Scientist: A lone phenylalanine sits near one end of this helical site, on translation initiation factor 2 from an unclassified Sporosarcina, possibly just one domain of it. The target sequence is MNNEDNKQEEKKMESAEIYAAKLSFIGSALSTLGDGLQTLAAAIALQELIHAENDSQTSDQASQLEQMQIQLDYLTKKIKNMERTNYGQF

The starting binder, a 70-residue minibinder with three helices, is SEIRERAERHLERTIDLYEQVEESGENPELAEALKNYIEKLTEYLENDLDEESREEVIEAMSEVLAAIAA

Co-folded model of the target and the binder:
Amino acid sequence: MNNEDNKQEEKKMESAEIYAAKLSFIGSALSTLGDGLQTLAAAIALQELIHAENDSQTSDQASQLEQMQIQLDYLTKKIKNMERTNYGQF
Amino acid sequence: SEIRERAERHLERTIDLYEQVEESGENPELAEALKNYIEKLTEYLENDLDEESREEVIEAMSEVLAAIAA
Repeated sequence: MNNEDNKQEEKKMESAEIYAAKLSFIGSALSTLGDGLQTLAAAIALQELIHAENDSQTSDQASQLEQMQIQLDYLTKKIKNMERTNYGQF
Repeated sequence: SEIRERAERHLERTIDLYEQVEESGENPELAEALKNYIEKLTEYLENDLDEESREEVIEAMSEVLAAIAA
């Protein structure tokens, strides 16, 4: 009569799989945003080469991307630490 | 152009991500932010990567980042 023990073990494994999938999914979203940041940064750099560098809107956009890159790097590091904490203790 | 091609591939990758998030059903806030980001990216490409459309892409991107951080 071990059906309850088997169901408890299955629930544990499902929860761990769901948690790992959520972390991997967040990692994919962060990677996608990193690609977007680099694409927009390249567009701004080309515009600065072609146009006068006194355009304040372009300068503000570059500053916004820099701040988002910093936040993205922080979140990426945080996710990698969460993966290590859950999997390997030392 | 190289930048345009890169933006088009980024849009394709972002649509792929959106479909995964929408199918999961686990993060509707992120799905909605991604949908809006895709719309702004599409307008950006249609407006020849202009500065005004880029501002809207940046704003939508920050909303996606906020949804990830939540």

Colleague: That is target Phe25, and a leucine-rich surface runs from it toward a cluster of glutamines. The structures are computed, so every effect on binding is a prediction, not a measurement.

Scientist: What happens with Arg13→His, Leu30→Gln and Leu65→Asp in the binder?

Colleague: That mutant is a far poorer predicted binder, with no reliable placement on the target. Binder Arg13 normally hydrogen-bonds to target Ser31 and pairs with Asp35, while binder Leu65 nestles against target Leu33, Met68 and Gln71. Binder Leu30 has no steady contact. Burying aspartate is plausibly costly, but the three effects cannot be separated.

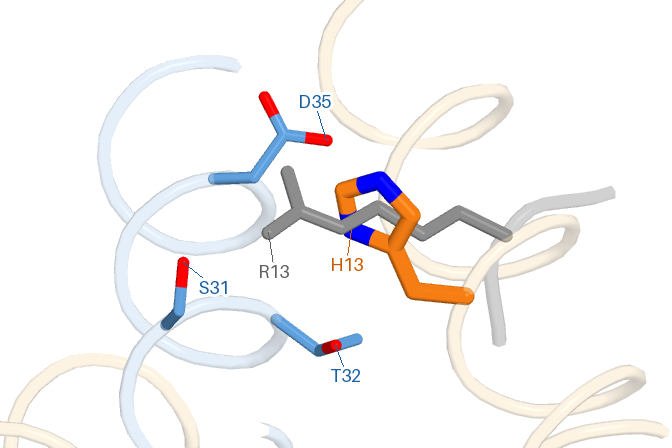
Arg13→His overlaid on the earlier pose near target Ser31, Thr32 and Asp35, with the old side chain gray, the new orange and target residues blue. In every panel, a dashed line is a polar contact in that particular model; some don't hold up in repeat predictions, and the text doesn't count them.

Scientist: And Tyr44→Trp, Val64→Pro and Leu65→Glu?

Colleague: Binding is predicted to weaken sharply, again without a dependable pose. The original tyrosine rests on target Leu40 and the valine on target Leu33. Proline may disrupt the third helix, and glutamate brings charge to an oily patch.

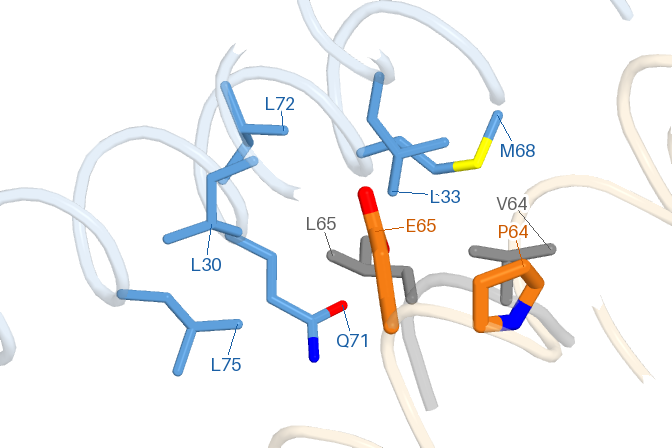
Leu65→Glu and Val64→Pro overlaid on the earlier pose near target Leu33, Met68 and Gln71.

Scientist: What about just Val57→Ile?

Colleague: It is less likely to bind, by the model. Both side chains lie against target Leu40. The extra carbon may fit awkwardly, but the contacts offer no clear explanation.

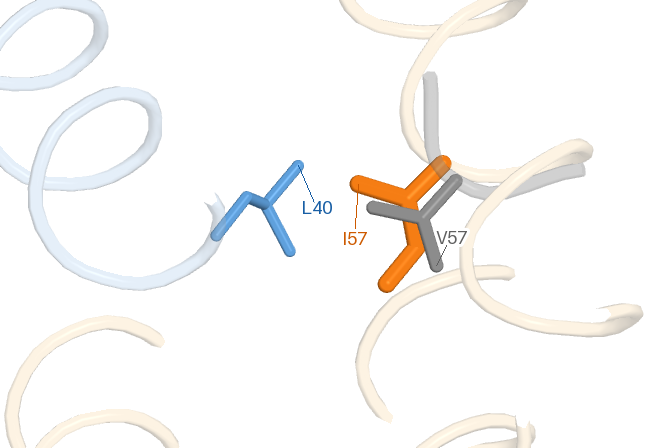
Val57→Ile beside target Leu40.

Scientist: How does Leu17→Thr fare, in the first helix?

Colleague: Predicted binding is about unchanged. Leucine touches target Ala29 and Thr32; threonine touches Ser28 and Ala29 and hydrogen-bonds to Thr32. The polar contact may offset the smaller nonpolar surface.

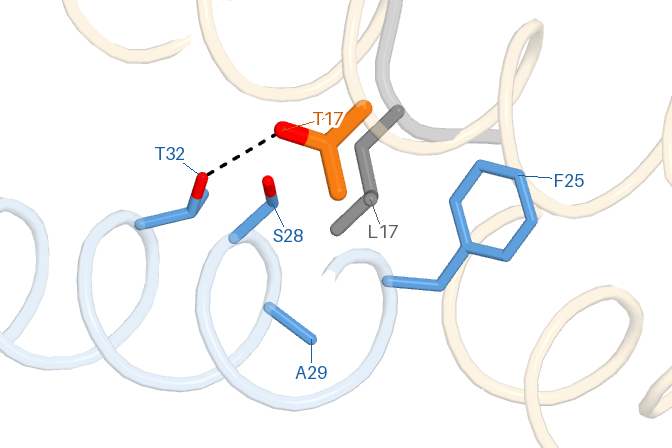
Leu17→Thr near target Ser28, Ala29 and Thr32.

Scientist: Suppose we combine Arg13→Phe, Glu26→Gln and Arg54→Val.

Colleague: The model makes that much less likely to bind. Phenylalanine only grazes target Asp35, losing arginine's polar contacts, while glutamine stays against target Lys22. Binder Arg54 lies along target Leu40 and Ile44 and hydrogen-bonds to Gln47 and Gln61; valine retains only Ile44. Either arginine could matter.

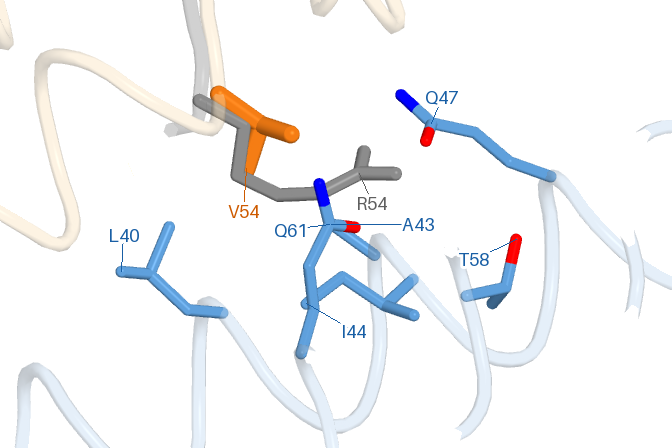
Arg54→Val near target Ile44, Gln47 and Gln61.

Scientist: And Glu26→Gln alone?

Colleague: It is an equally good predicted binder, more or less. This loop residue goes from resting on target Lys22 to brushing Lys22 and Phe25. Its charge seems dispensable, which points toward the arginine substitutions in the previous mutant.

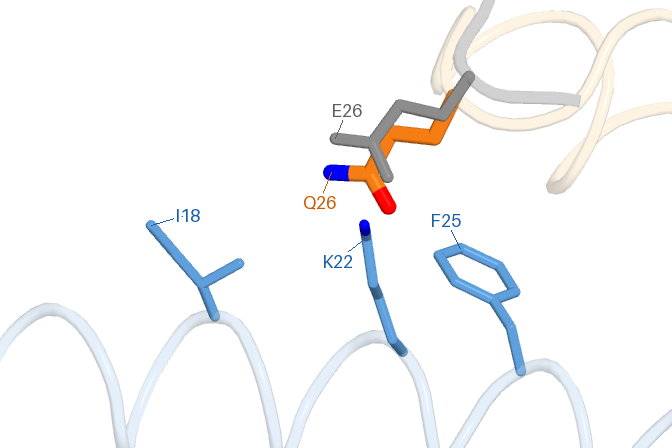
Glu26→Gln near target Lys22 and Phe25.

Scientist: What does His10→Ser do?

Colleague: Predicted binding hardly moves. Histidine covers target Thr32, Asp35 and Gly36 and hydrogen-bonds to Asp35, whereas serine scarcely reaches them. A well-connected residue can apparently be expendable.

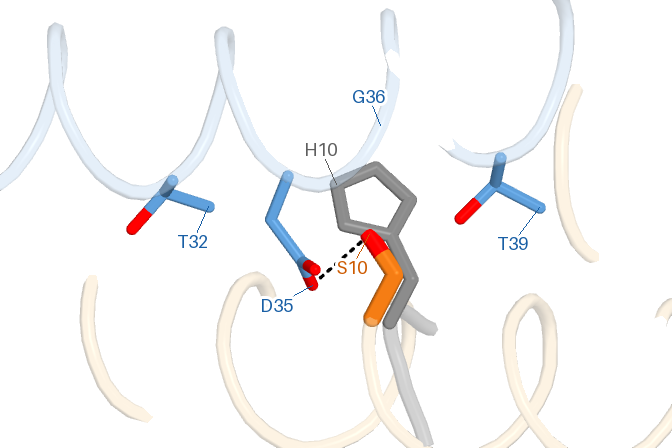
His10→Ser near target Thr32, Asp35 and Gly36.

Scientist: How about Arg6→Ile, Tyr37→Thr and Ala69→Arg?

Colleague: Together they are predicted to weaken binding greatly, leaving the pose uncertain. Originally, binder Arg6 leans on target Thr39, Tyr37 skims target Gly36, and Ala69 meets target Leu75. A long, charged arginine may suit that leucine poorly, though no single cause emerges.

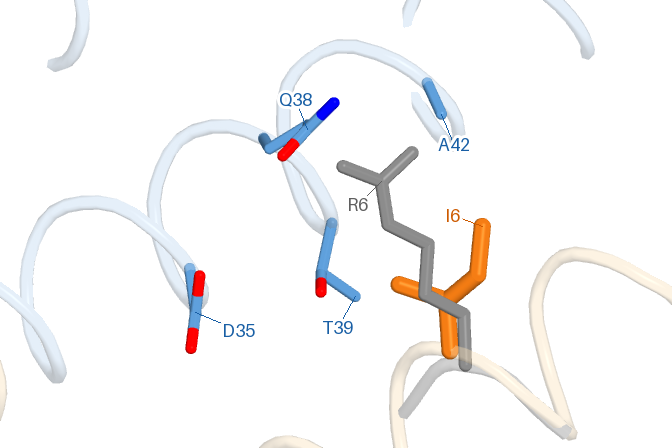
Arg6→Ile near target Asp35, Gln38 and Thr39.

Scientist: And Glu26→Leu in the loop?

Colleague: That is predicted to strengthen binding, and it becomes the working design. Leucine still lies against target Lys22, and binder Leu30 and Met61 gain contacts with target Ala29 and Leu33, respectively. Since glutamine changes little, the benefit probably comes from nonpolar surface against lysine's hydrocarbon stem rather than from removing charge.

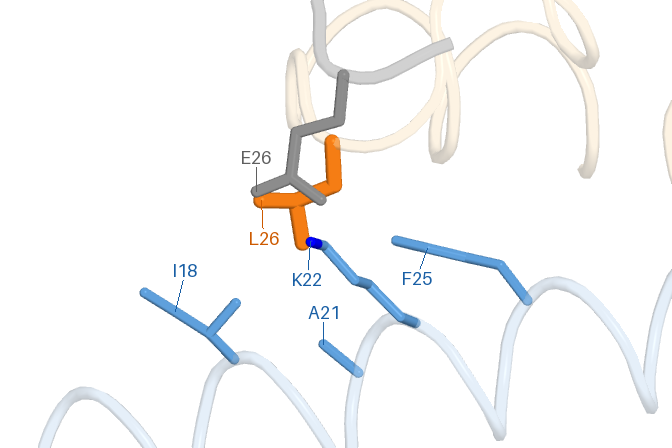
Glu26→Leu near target Ile18, Lys22 and Phe25.

Scientist: On that background, what of Ala7→Val, Glu52→Asp and Glu55→Gln?

Colleague: This is a better predicted binder, so all three join the working design. Valine settles against target Thr39, which alanine hardly reaches. Aspartate turns a glancing contact with target Gln57 into a hydrogen bond. Glutamine keeps the bond to target Gln61 and adds Gln64, fitting an amide's ability to both donate and accept. Meanwhile, binder Arg13 trades its salt bridge to target Asp35 for a bond to Thr32. The credit belongs to the set.

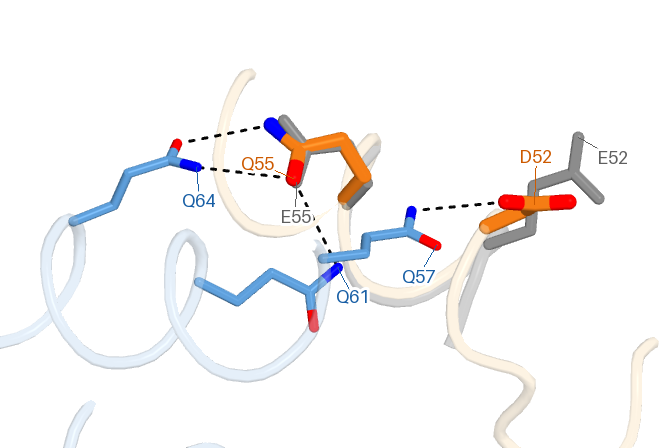
Glu55→Gln and Glu52→Asp near target Gln57, Gln61 and Gln64.

Scientist: What if we add Leu17→Thr, Ile38→Val and Thr42→Glu?

Colleague: The likelihood of binding stays similar, by the model, and they are not kept. Threonine again hydrogen-bonds to target Thr32, while binder Arg13 loses its hold there. The other two, in the second helix, have no steady target contact before or after.

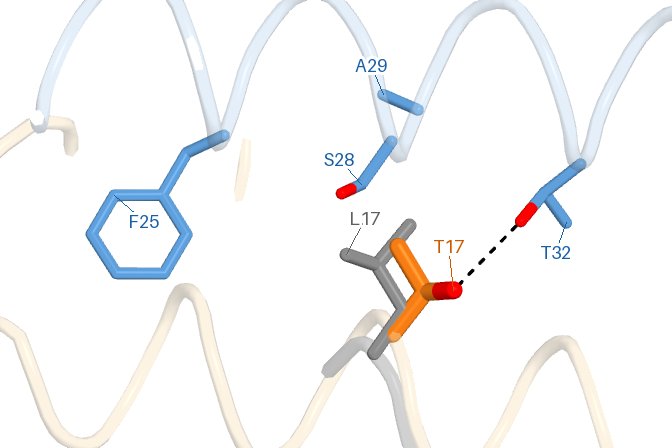
Leu17→Thr near target Phe25, Ser28, Ala29 and Thr32.

Scientist: What about Arg54→Phe by itself?

Colleague: It gives a much poorer predicted binder. The ring keeps contact with target Leu40, Ile44 and Gln61 and adds Ala43, but loses the hydrogen bonds to Gln47 and Gln61. This spot seems to need both arginine's nonpolar stem and its polar tip.

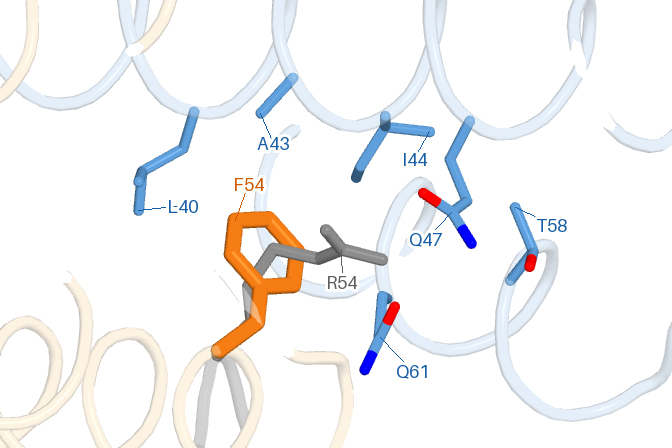
Arg54→Phe near target Leu40, Ile44, Gln47 and Gln61.

Scientist: And Ser62→Gln?

Colleague: Modelled binding is essentially level, so serine stays. The longer glutamine makes fuller contact with target Met68, but binder Tyr37 slips off target Leu33. An added contact need not bring a net gain.

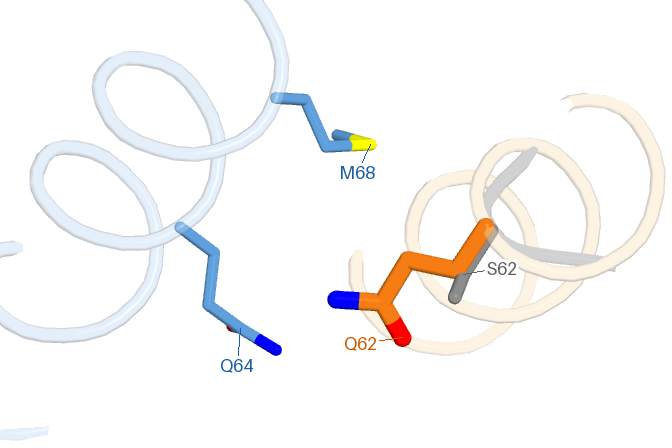
Ser62→Gln near target Gln64 and Met68.

Scientist: How do Arg54→Ser, Val57→Tyr and Ser62→Leu behave together?

Colleague: Predicted binding weakens severely. Serine keeps a bond to target Gln61 but gives up Gln47, Leu40 and Ile44. Tyrosine stays on target Leu40, and leucine reaches target Met68. Losing arginine and enlarging valine both echo earlier setbacks, so either may contribute.

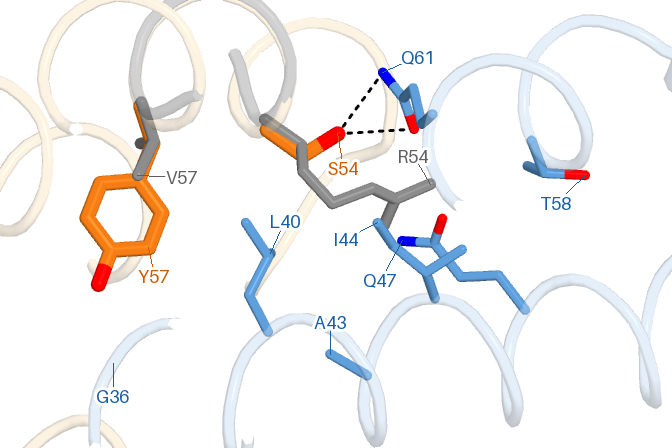
Arg54→Ser and Val57→Tyr near target Leu40, Gln47 and Gln61.

Scientist: Consider Tyr37→Asn, Gln55→Asn and Met61→Trp.

Colleague: By the model, that mutant is far less likely to bind. Position 37 lets go of target Leu33, and the shortened amide at 55 loses its bonds to target Gln61 and Gln64. Tryptophan keeps methionine's contacts with target Gly36, Leu37 and Met68 and adds Leu33, Leu40 and Leu65. Its rigid bulk may crowd the interface, though the lost contacts could equally be responsible.

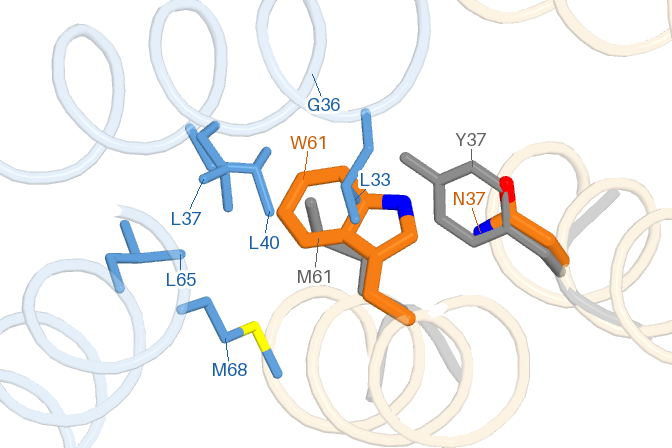
Met61→Trp and Tyr37→Asn near target Leu33, Gly36, Leu37 and Met68.

Scientist: What about Met61→Ile, Val64→Trp and Leu65→Ile?

Colleague: The result is a far poorer predicted binder. Isoleucine at 61 exchanges target Gly36 for Leu33, and tryptophan spreads from target Leu33 onto Ala29 and Thr32. Isoleucine at 65 keeps target Met68 but swaps Leu33 and Leu72 for Gln71. All remain hydrophobic, suggesting that shape matters here too.

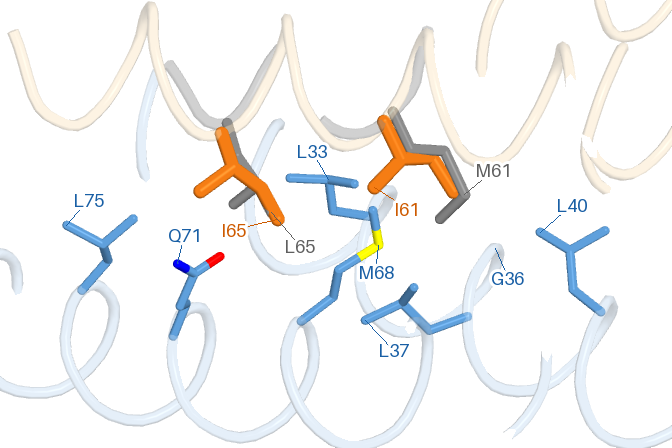
Met61→Ile and Leu65→Ile near target Leu33, Leu37, Met68 and Gln71.

Scientist: And Leu17→Tyr, Ile58→Ala and Ile68→Leu?

Colleague: They are predicted to weaken binding substantially. Tyrosine adds hydrogen bonds to the target backbone at Phe25 and Ala29, and the new leucine additionally reaches target Ile26. Alanine, however, gives up isoleucine's close fit against target Gln61, Gln64 and Leu65. That gap is a plausible cause, though not an isolated one.

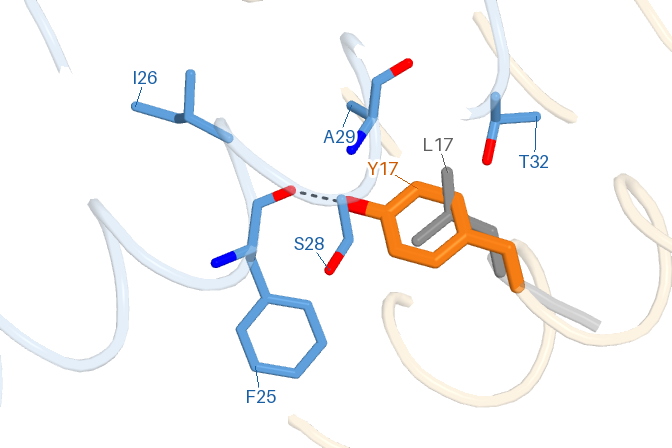
Leu17→Tyr near target Phe25, Ser28 and Ala29.

Scientist: Does Ile38→Val alone matter?

Colleague: It makes no real difference to predicted binding and is not adopted. Neither side chain steadily touches the target, which probably explains the tolerance.

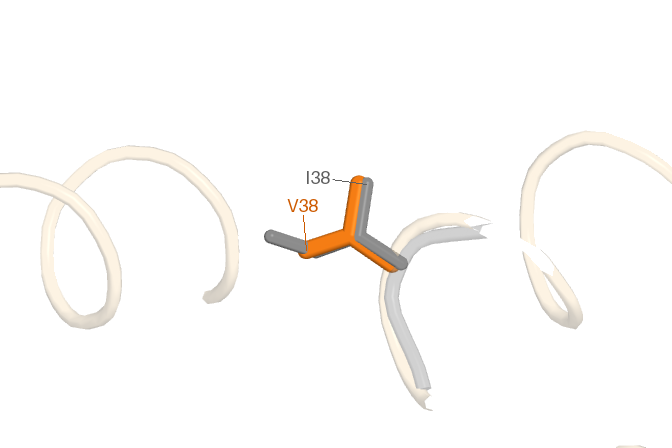
Ile38→Val, with no target residue close enough to draw.

Scientist: What happens with Arg13→Asn, Leu26→Phe and Arg54→Phe?

Colleague: Binding becomes much less likely in the model. Asparagine loses the bonds to target Ser31 and Thr32. The loop phenylalanine keeps target Lys22 and Phe25 and adds Ile26, while the other again lacks the bonds to target Gln47 and Gln61. Arg54→Phe is very costly alone, so its companions cannot be judged.

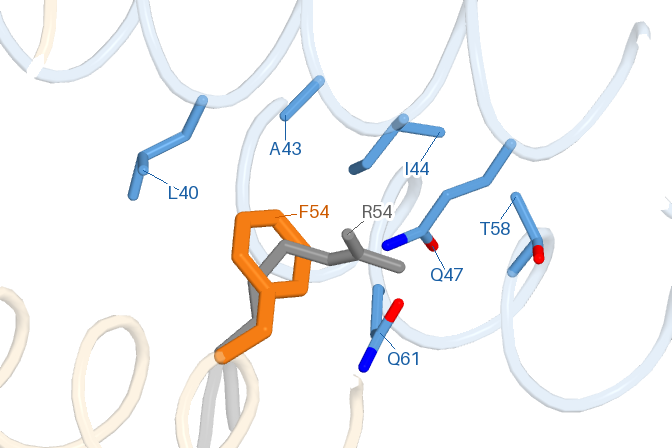
Arg54→Phe near target Ala43, Ile44, Gln47 and Gln61.

Scientist: Which design comes out best overall?

Colleague: The working design with Ala7→Val, Glu26→Leu, Glu52→Asp and Glu55→Gln, a far better predicted binder than the start, with a confidently modelled interface. Its sequence is SEIRERVERHLERTIDLYEQVEESGLNPELAEALKNYIEKLTEYLENDLDEDSRQEVIEAMSEVLAAIAA

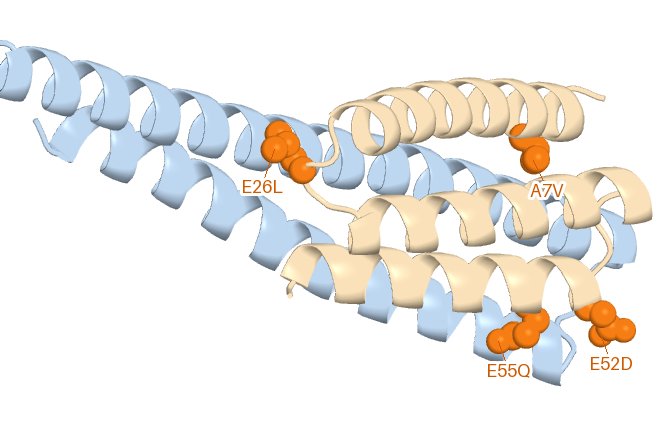
The final complex, with the target pale blue, the binder pale orange and side chains that differ from the start as orange spheres.

Scientist: So what does this target want from a binder?

Colleague: The predictions favor arginine at binder position 54, spanning target Leu40 and Ile44 to hydrogen-bond with Gln47 and Gln61. They favor leucine at 26, against target Lys22 and Phe25, and valine over isoleucine at 57. Binder Val7, Asp52 and Gln55 are favored as a group, supplying a small nonpolar contact and hydrogen bonds to the target's glutamines.

Evidence from combined substitutions also supports keeping binder Arg13 near target Ser31 and Thr32, and the snug hydrophobic row of binder Ile58, Met61, Val64 and Leu65. Binder positions 10, 17, 38 and 62 tolerate some change. The predictions argue against replacing Arg54 and, less directly, against putting charge, proline or bulky rings into that hydrophobic row.